Side-chain replacements in a minibinder against RsfS

A tryptophan on one strand of the bacterial ribosomal silencing factor RsfS lay at the heart of the site addressed by this 70-residue helical minibinder. Structures and outcomes alike came from a predictive model, and none was confirmed by experiment.

Target sequence: MKTIDKAKLCLRVVGERKAISPVLLEIGKLSSITDYFLVASGNSSRQVQAIVRHVSTQLKNNGFRLYGIEGEQEGHWVLMDYGDVVIHIFYQPFREFYDIEGLWVEAPRIHPAAPEETESEQ

Starting binder sequence: SNPMAYLQMIIDAAMADISEAFKNGKDVSEEEILELIKKYAGDSLIEYEVRIVKYWLKKYVRKLRRERAQ

A model of the two together, with the target as the first chain:
């Protein structure tokens, strides 16, 4: 599986739990540590934790290795390291405070694709 | 100023020291990573910011270890 296809699958999975404003940042040309950030948020620490559990289960079922996770117990800023894709799930006020997207303004964005995700169809 | 930019500045400074250690044939332990965070951040970070920064630096160390093994 190409890294971009893995990143897009992560984006879809995060969206399945009504994560707020999920977005991929293509950072591989700007950083040598990973290729993509996936950034999304929840309305509460509990929703953040629910999104994290869903992502963990679904990506494990797809055979993706989780290299590390930080912040899950607090549910404020959760980092999930899938190697070439690193997922950041924030409680919304923490996303606004840190503004990780503002650090990477030059990184191209990929937003969820509506027609192929079936969430817009009944 | 952007709070994430401050964290990135600490990460970049620590990564430079880690890279230098690897160029000299050394490895970098988790304890040494924490010492680097203290060197560049002092007491300015809260606990979970330390954990996030430490995680990024550990990920960088793992990358350098893989490159050395090739």
């Amino acid at each position: 599986m190409k890294t971009i296809d893995k990143a897009k699958l992560c984006l879809r999975v995060v969206g399945e739990r009504k994560a707020i404003s999920p977005v991929l940042l293509e950072i591989g040309k700007l950083s040598s540590i990973t290729d993509y950030f996936l950034v999304a948020s929840g309305n509460s620490s509990r929703q953040v934790q629910a999104i994290v559990r869903h992502v963990s289960t679904q990506l494990k079922n797809n055979g993706f290795r989780l290299y590390g996770i930080e912040g899950e117990q607090e549910g404020h800023w959760v980092l999930m390291d899938y190697g070439d894709v690193v997922i950041h799930i924030f409680y919304q006020p923490f996303r606004e405070f840190y503004d990780i997207e503002g650090l990477w303004v030059e990184a191209p964005r990929i937003h969820p694709a509506a027609p192929e995700e079936t969430e817009s169809e009944q | 100023s952007n709070p994430m930019a401050y964290l990135q500045m600490i990460i970049d400074a620590a990564m430079a020291d880690i890279s230098e250690a690897f160029k000299n044939g050394k490895d970098v332990s988790e304890e040494e990573i924490l010492e680097l965070i203290k060197k560049y951040a002092g007491d300015s970070l809260i606990e979970y910011e330390v954990r996030i920064v430490k995680y990024w630096l550990k990920k960088y160390v793992r990358k350098l270890r893989r490159e050395r093994a090739q």

That tryptophan, Trp77, and the target's Tyr98 met both the first and third helices of the binder. The third helix continued across the target's Leu79 and Asp81 to a loop bearing Ile33. Each round tested one binder replacement against the working design, the best sequence up to that point.

The first round introduced Asn2Gly in the first helix, where the asparagine only grazed the target's Tyr98 and Asp99. Predicted binding was essentially unchanged, and asparagine was retained. Glycine made no lasting contact, so apparently little had been at stake.

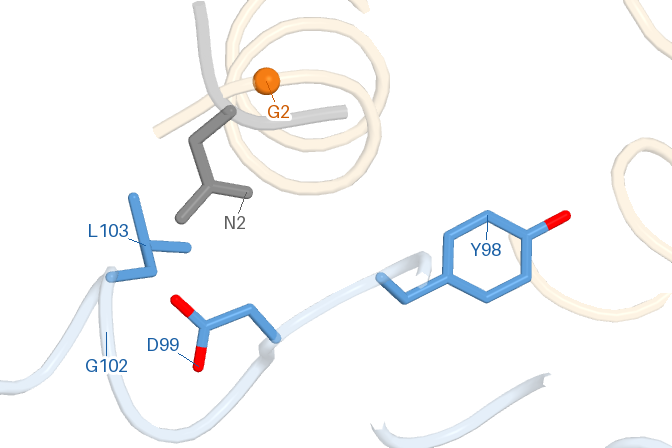
Asn2Gly near the target's Tyr98 and Asp99, with the old side chain in gray, the new one in orange and target residues in blue. The close-ups each come from a single predicted structure, whose polar contacts are dashed; the text goes by what most predictions agree on, which may be fewer bonds.

Gln8Ile altered a first-helix residue that rested against the target's Leu103. By the model, the variant was far less likely to bind, and it was discarded. Isoleucine still touched Leu103, so the contacts did not explain the loss, although a β-branched side chain may have suited this helical position poorly.

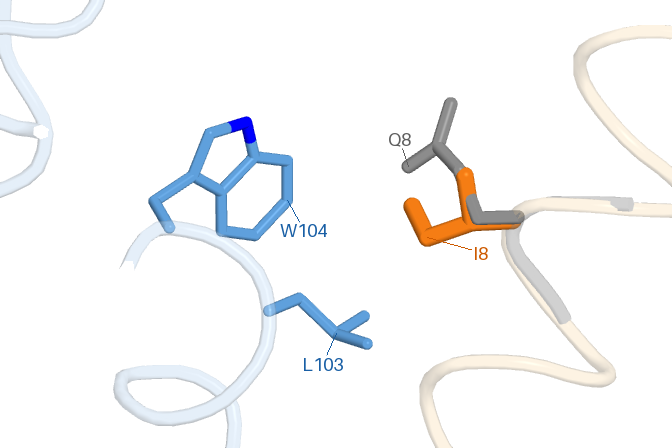
Gln8Ile beside the target's Leu103 and Trp104.

In the third helix, Tyr55Glu replaced a ring that lay against the target's Gly68, Glu70, Leu79 and Asp81, with hydrogen bonds to the Gly68 backbone and to Asp81. The variant ranked lower and was dropped. Glutamate retained contact with Gly68 and Glu70 but lost both hydrogen bonds and the Leu79 packing, while the binder's Met15 left the target's Ile33. Its negative charge near Glu70 probably added to the cost.

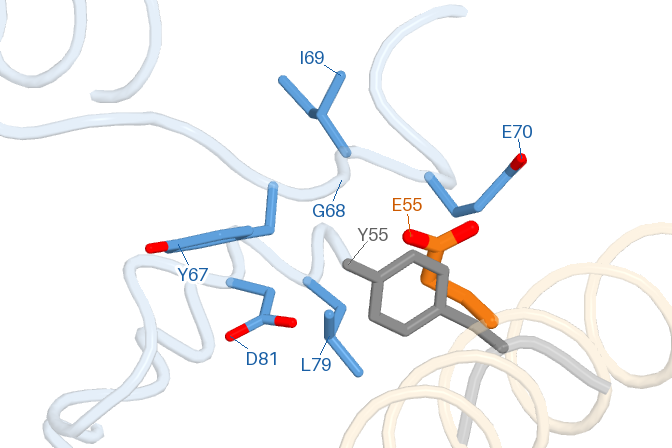
Tyr55Glu among the target's Gly68, Glu70, Leu79 and Asp81.

Round four tested Pro3Arg, at a first-helix proline in contact with the target's Phe97 and Tyr98. It outperformed the starting sequence in silico and became the working design. Arginine met the same two rings. Its long chain and guanidinium group may have covered them better, though no new partner accounted for the gain.

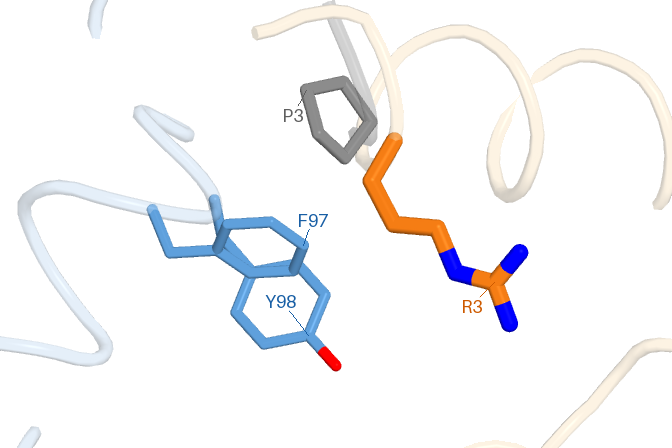
Pro3Arg against the target's Phe97 and Tyr98.

Tyr55Arg returned to the tyrosine spanning the target's Gly68, Glu70, Leu79 and Asp81. Predicted binding was weaker, so tyrosine stayed. Arginine formed a salt bridge with Glu70 and a hydrogen bond to the Tyr67 backbone, but reached neither Leu79 nor Asp81. Since both charges had fared worse, the missing tyrosine contacts seemed more important than electrostatics.

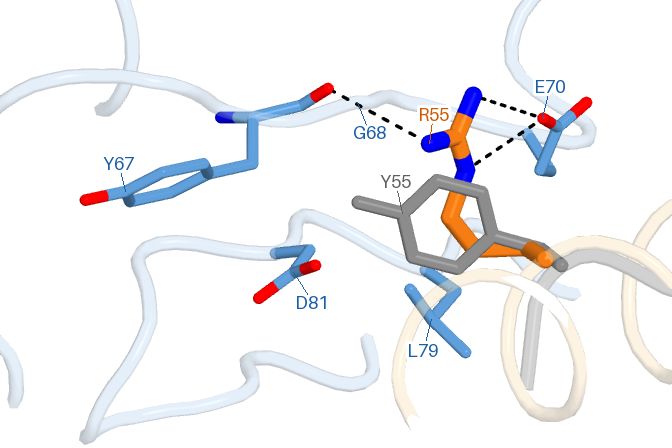
Tyr55Arg with the target's Tyr67, Gly68, Glu70, Leu79 and Asp81.

Next came Trp56Phe, at a third-helix tryptophan nestled against the target's Ile33, Thr34, Phe37 and Val86. The two designs ranked about equally, and tryptophan was kept. Phenylalanine gave up Thr34 but reached Leu79 and His88, suggesting that either aromatic ring could fill this largely hydrophobic patch.

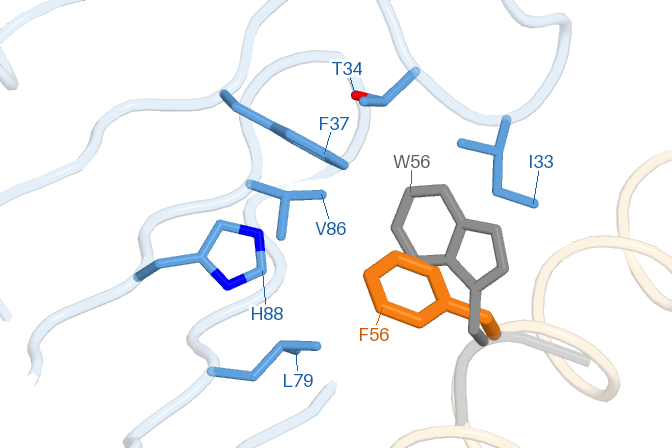
Trp56Phe among the target's Ile33, Thr34, Phe37, Leu79, Val86 and His88.

Arg3Gly removed the side chain lying on the target's Phe97 and Tyr98. The replacement was computed to be unfavorable, and arginine remained. Glycine scarcely reached either ring. The binder's Met4 gained a backbone hydrogen bond to Tyr98, while its Tyr48 lost a hydrogen bond to that residue. Together with round four, this suggested that covering the aromatic pair mattered.

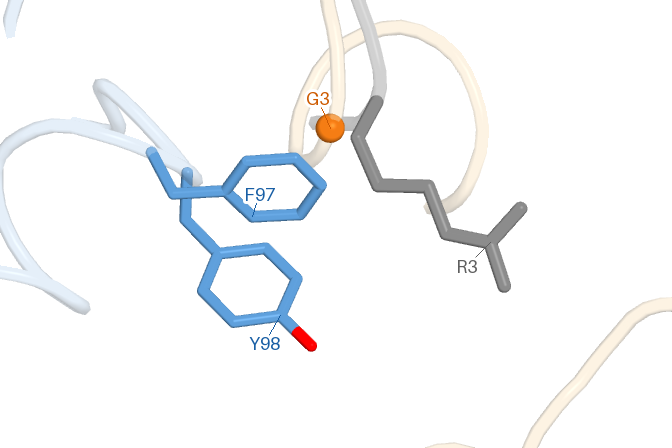
Arg3Gly at the target's Phe97 and Tyr98.

Farther along the third helix, Lys63Leu exchanged a lysine that leaned on the target's Ser32. The model found binding about as likely as before, and the replacement was not adopted. Leucine only brushed Ser32 and Ile33, so this edge of the interface probably contributed little.

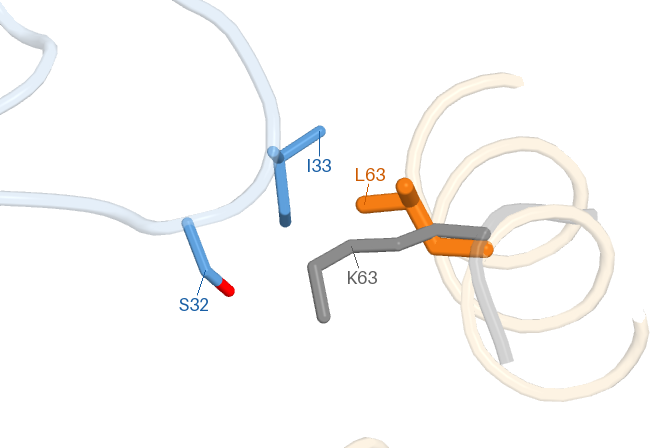
Lys63Leu near the target's Ser32 and Ile33.

Round nine tried Ser1Phe at the binder's amino terminus, where serine lightly touched the target's Phe97. The variant underperformed in silico and was set aside. Phenylalanine found no stable partner, although the binder's Asn2 gained a hydrogen bond to the target's Asp99. The contacts left the decline unexplained.

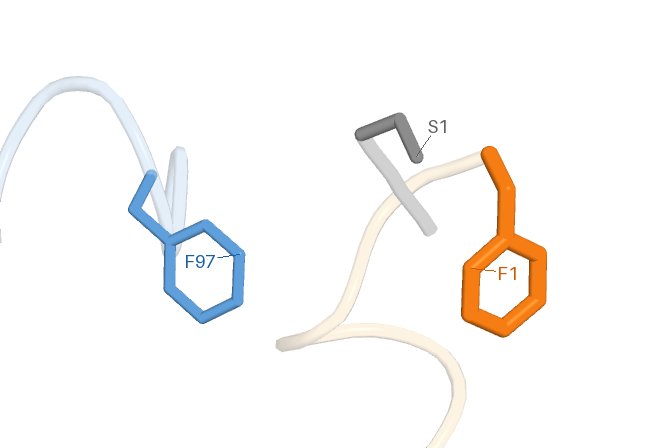
Ser1Phe near the target's Phe97.

Ile52Gln placed a polar side chain where a third-helix isoleucine sat on the target's Trp77. Its computed effect was neutral, and isoleucine stayed. Glutamine preserved the packing and added a hydrogen bond to the Trp77 backbone, which perhaps offset the cost of burying an amide.

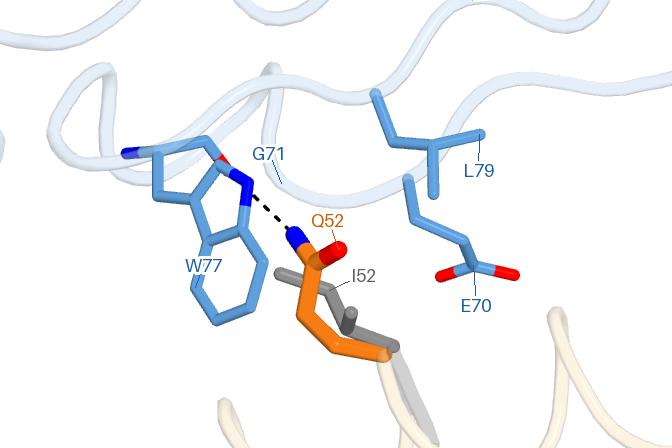
Ile52Gln with the target's Glu70, Gly71, Trp77 and Leu79.

Leu7Arg changed a first-helix leucine wedged against the target's Trp77 and Tyr98. Predicted binding was much weaker, and the variant was rejected. The model could not place it on the target with confidence, so no new contacts could be assigned. A long, charged side chain was plausibly incompatible with this hydrophobic center.

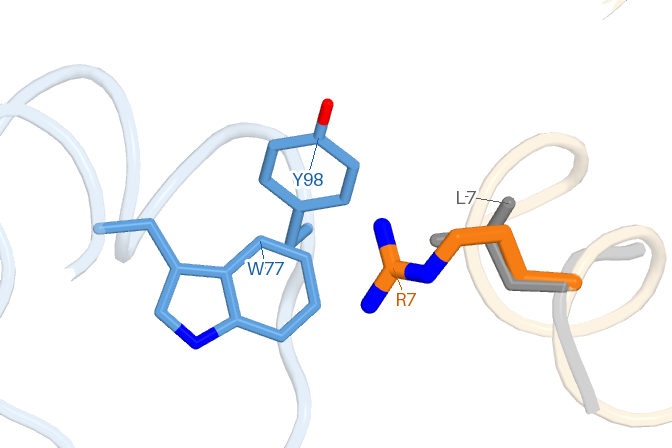
Leu7Arg laid onto the earlier design's pose, beside the target's Trp77 and Tyr98.

In round twelve, Tyr55Ser shortened the residue that hydrogen-bonded to the target's Gly68 and Asp81 and covered Glu70 and Leu79. This variant ranked below the working design and was not kept. Serine hardly reached Glu70 or Leu79, although the binder's Lys59 picked up the target's Val86. All three substitutes had thus lost firm Leu79 packing and the Asp81 hydrogen bond, a likely common cause.

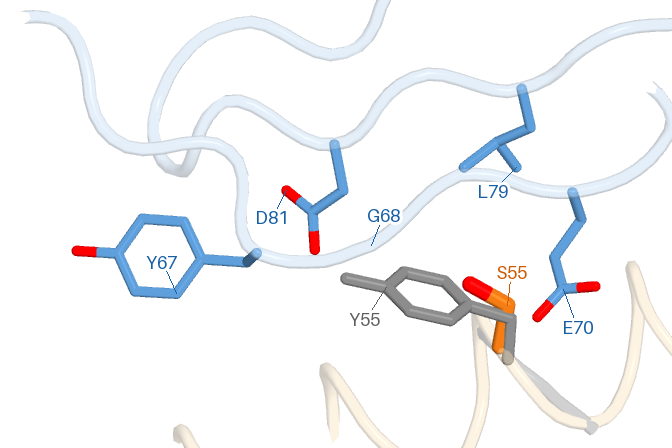
Tyr55Ser among the target's Gly68, Glu70, Leu79 and Asp81.

Tyr48Glu replaced a third-helix tyrosine that contacted the target's Trp77, Phe94 and Tyr98 and hydrogen-bonded to the last of these. Predicted binding was stronger, and the variant became the working design. Glutamate instead lay against the target's Glu74 and His76, forming a hydrogen bond to the histidine. The binder's Ile52 gained the target's Leu79, while its Arg51 lost a salt bridge with Glu70. The new bond and closer packing may have outweighed the lost contacts and the like charge of Glu74.

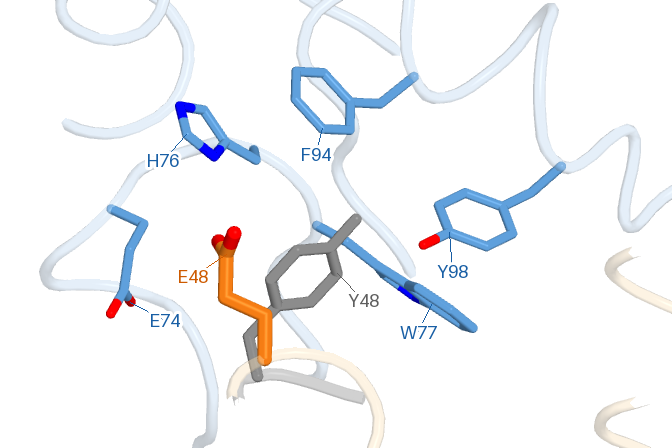
Tyr48Glu with the target's Glu74, His76, Trp77, Phe94 and Tyr98.

Ile52Tyr then enlarged the residue that now rested on both Trp77 and Leu79 of the target. By the model, binding became less likely, and isoleucine was retained. Tyrosine kept both partners and added His88, but the binder's Glu48 lost its packing on Glu74, and its Trp56 lost Val86. As glutamine had been tolerated earlier, bulk that displaced neighboring contacts seemed the likely problem.

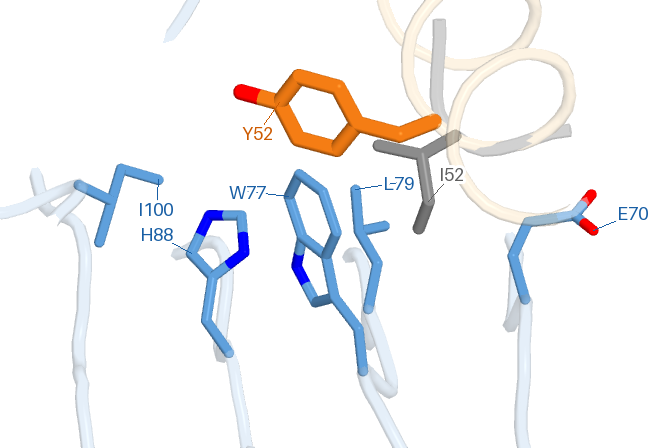
Ile52Tyr against the target's Trp77, Leu79 and His88.

Arg51Thr exchanged a third-helix arginine that formed a salt bridge with the target's Glu74. The ranking hardly moved, and arginine stayed. Threonine touched Glu70 instead, which suggested that the bridge was dispensable.

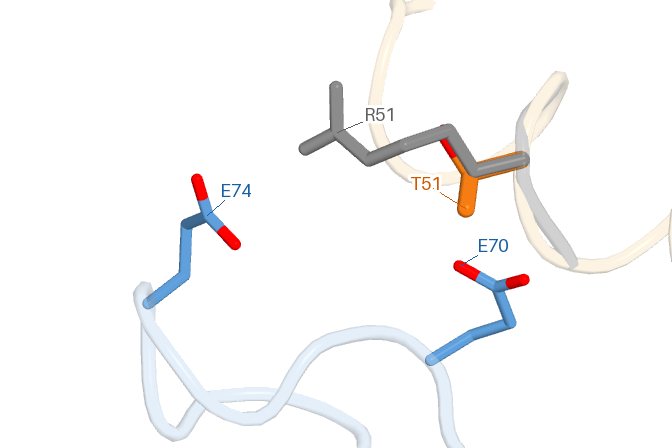
Arg51Thr near the target's Glu70 and Glu74.

Arg51Lys put a different positive side chain in place of the same partner of Glu74. It performed comparably in silico and was not carried forward. Lysine made only glancing contact with Glu70 and Glu74, again implying that the bridge added little, perhaps because water competed for the charges.

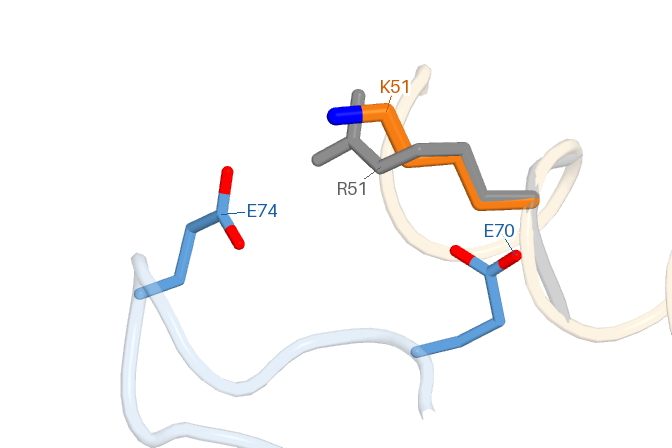
Arg51Lys near the target's Glu70 and Glu74.

Lys59Arg altered a third-helix lysine that lay on the target's Ile33, formed a salt bridge with Asp81 and hydrogen-bonded to the Gly83 backbone. Predicted binding was similar, so lysine was kept. Arginine preserved both polar links and added a hydrogen bond to the Ile33 backbone. The binder's Trp56 gained Leu79, but it and Met15 lost Ile33, and Tyr55 lost its bond to Gly68. These shifts apparently balanced out.

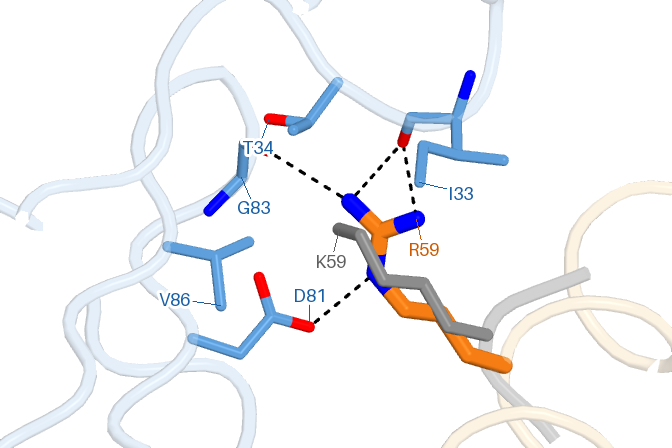
Lys59Arg with the target's Ile33, Asp81 and Gly83.

The best design overall carried Pro3Arg/Tyr48Glu. It ranked far higher than the starting binder, and its interface was predicted with confidence.

Final binder sequence: SNRMAYLQMIIDAAMADISEAFKNGKDVSEEEILELIKKYAGDSLIEEEVRIVKYWLKKYVRKLRRERAQ

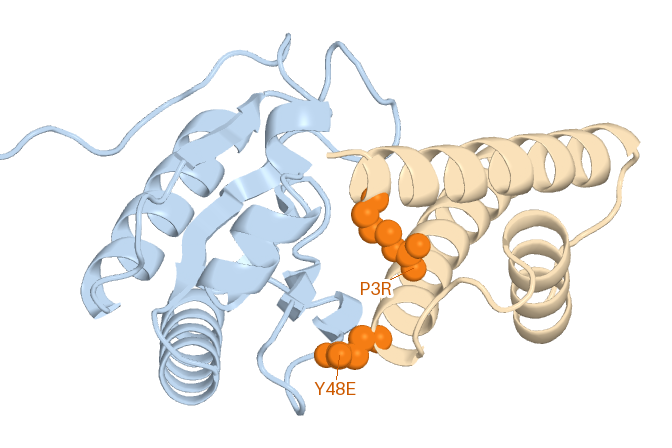
The final complex, with the target in pale blue, the binder in pale orange and the side chains at positions 3 and 48 as orange spheres.

The predictions favored an interface carried by leucine at binder position 7, against the target's Trp77 and Tyr98, and tyrosine at 55, combining packing on Leu79 with hydrogen bonds to Gly68 and Asp81. They preferred arginine at 3 over the target's Phe97 and Tyr98, glutamine at 8 beside Leu103, and glutamate at 48 next to His76. Position 52 accepted a medium-sized side chain on Trp77, position 56 either aromatic tested on the Phe37 patch, and position 59 either lysine or arginine facing Asp81. Positions 2, 51 and 63 tolerated the replacements tried. The predictions argued against arginine at 7, isoleucine at 8, glycine at 3, bulky rings at 1 or 52, and charged or small substitutes for Tyr55.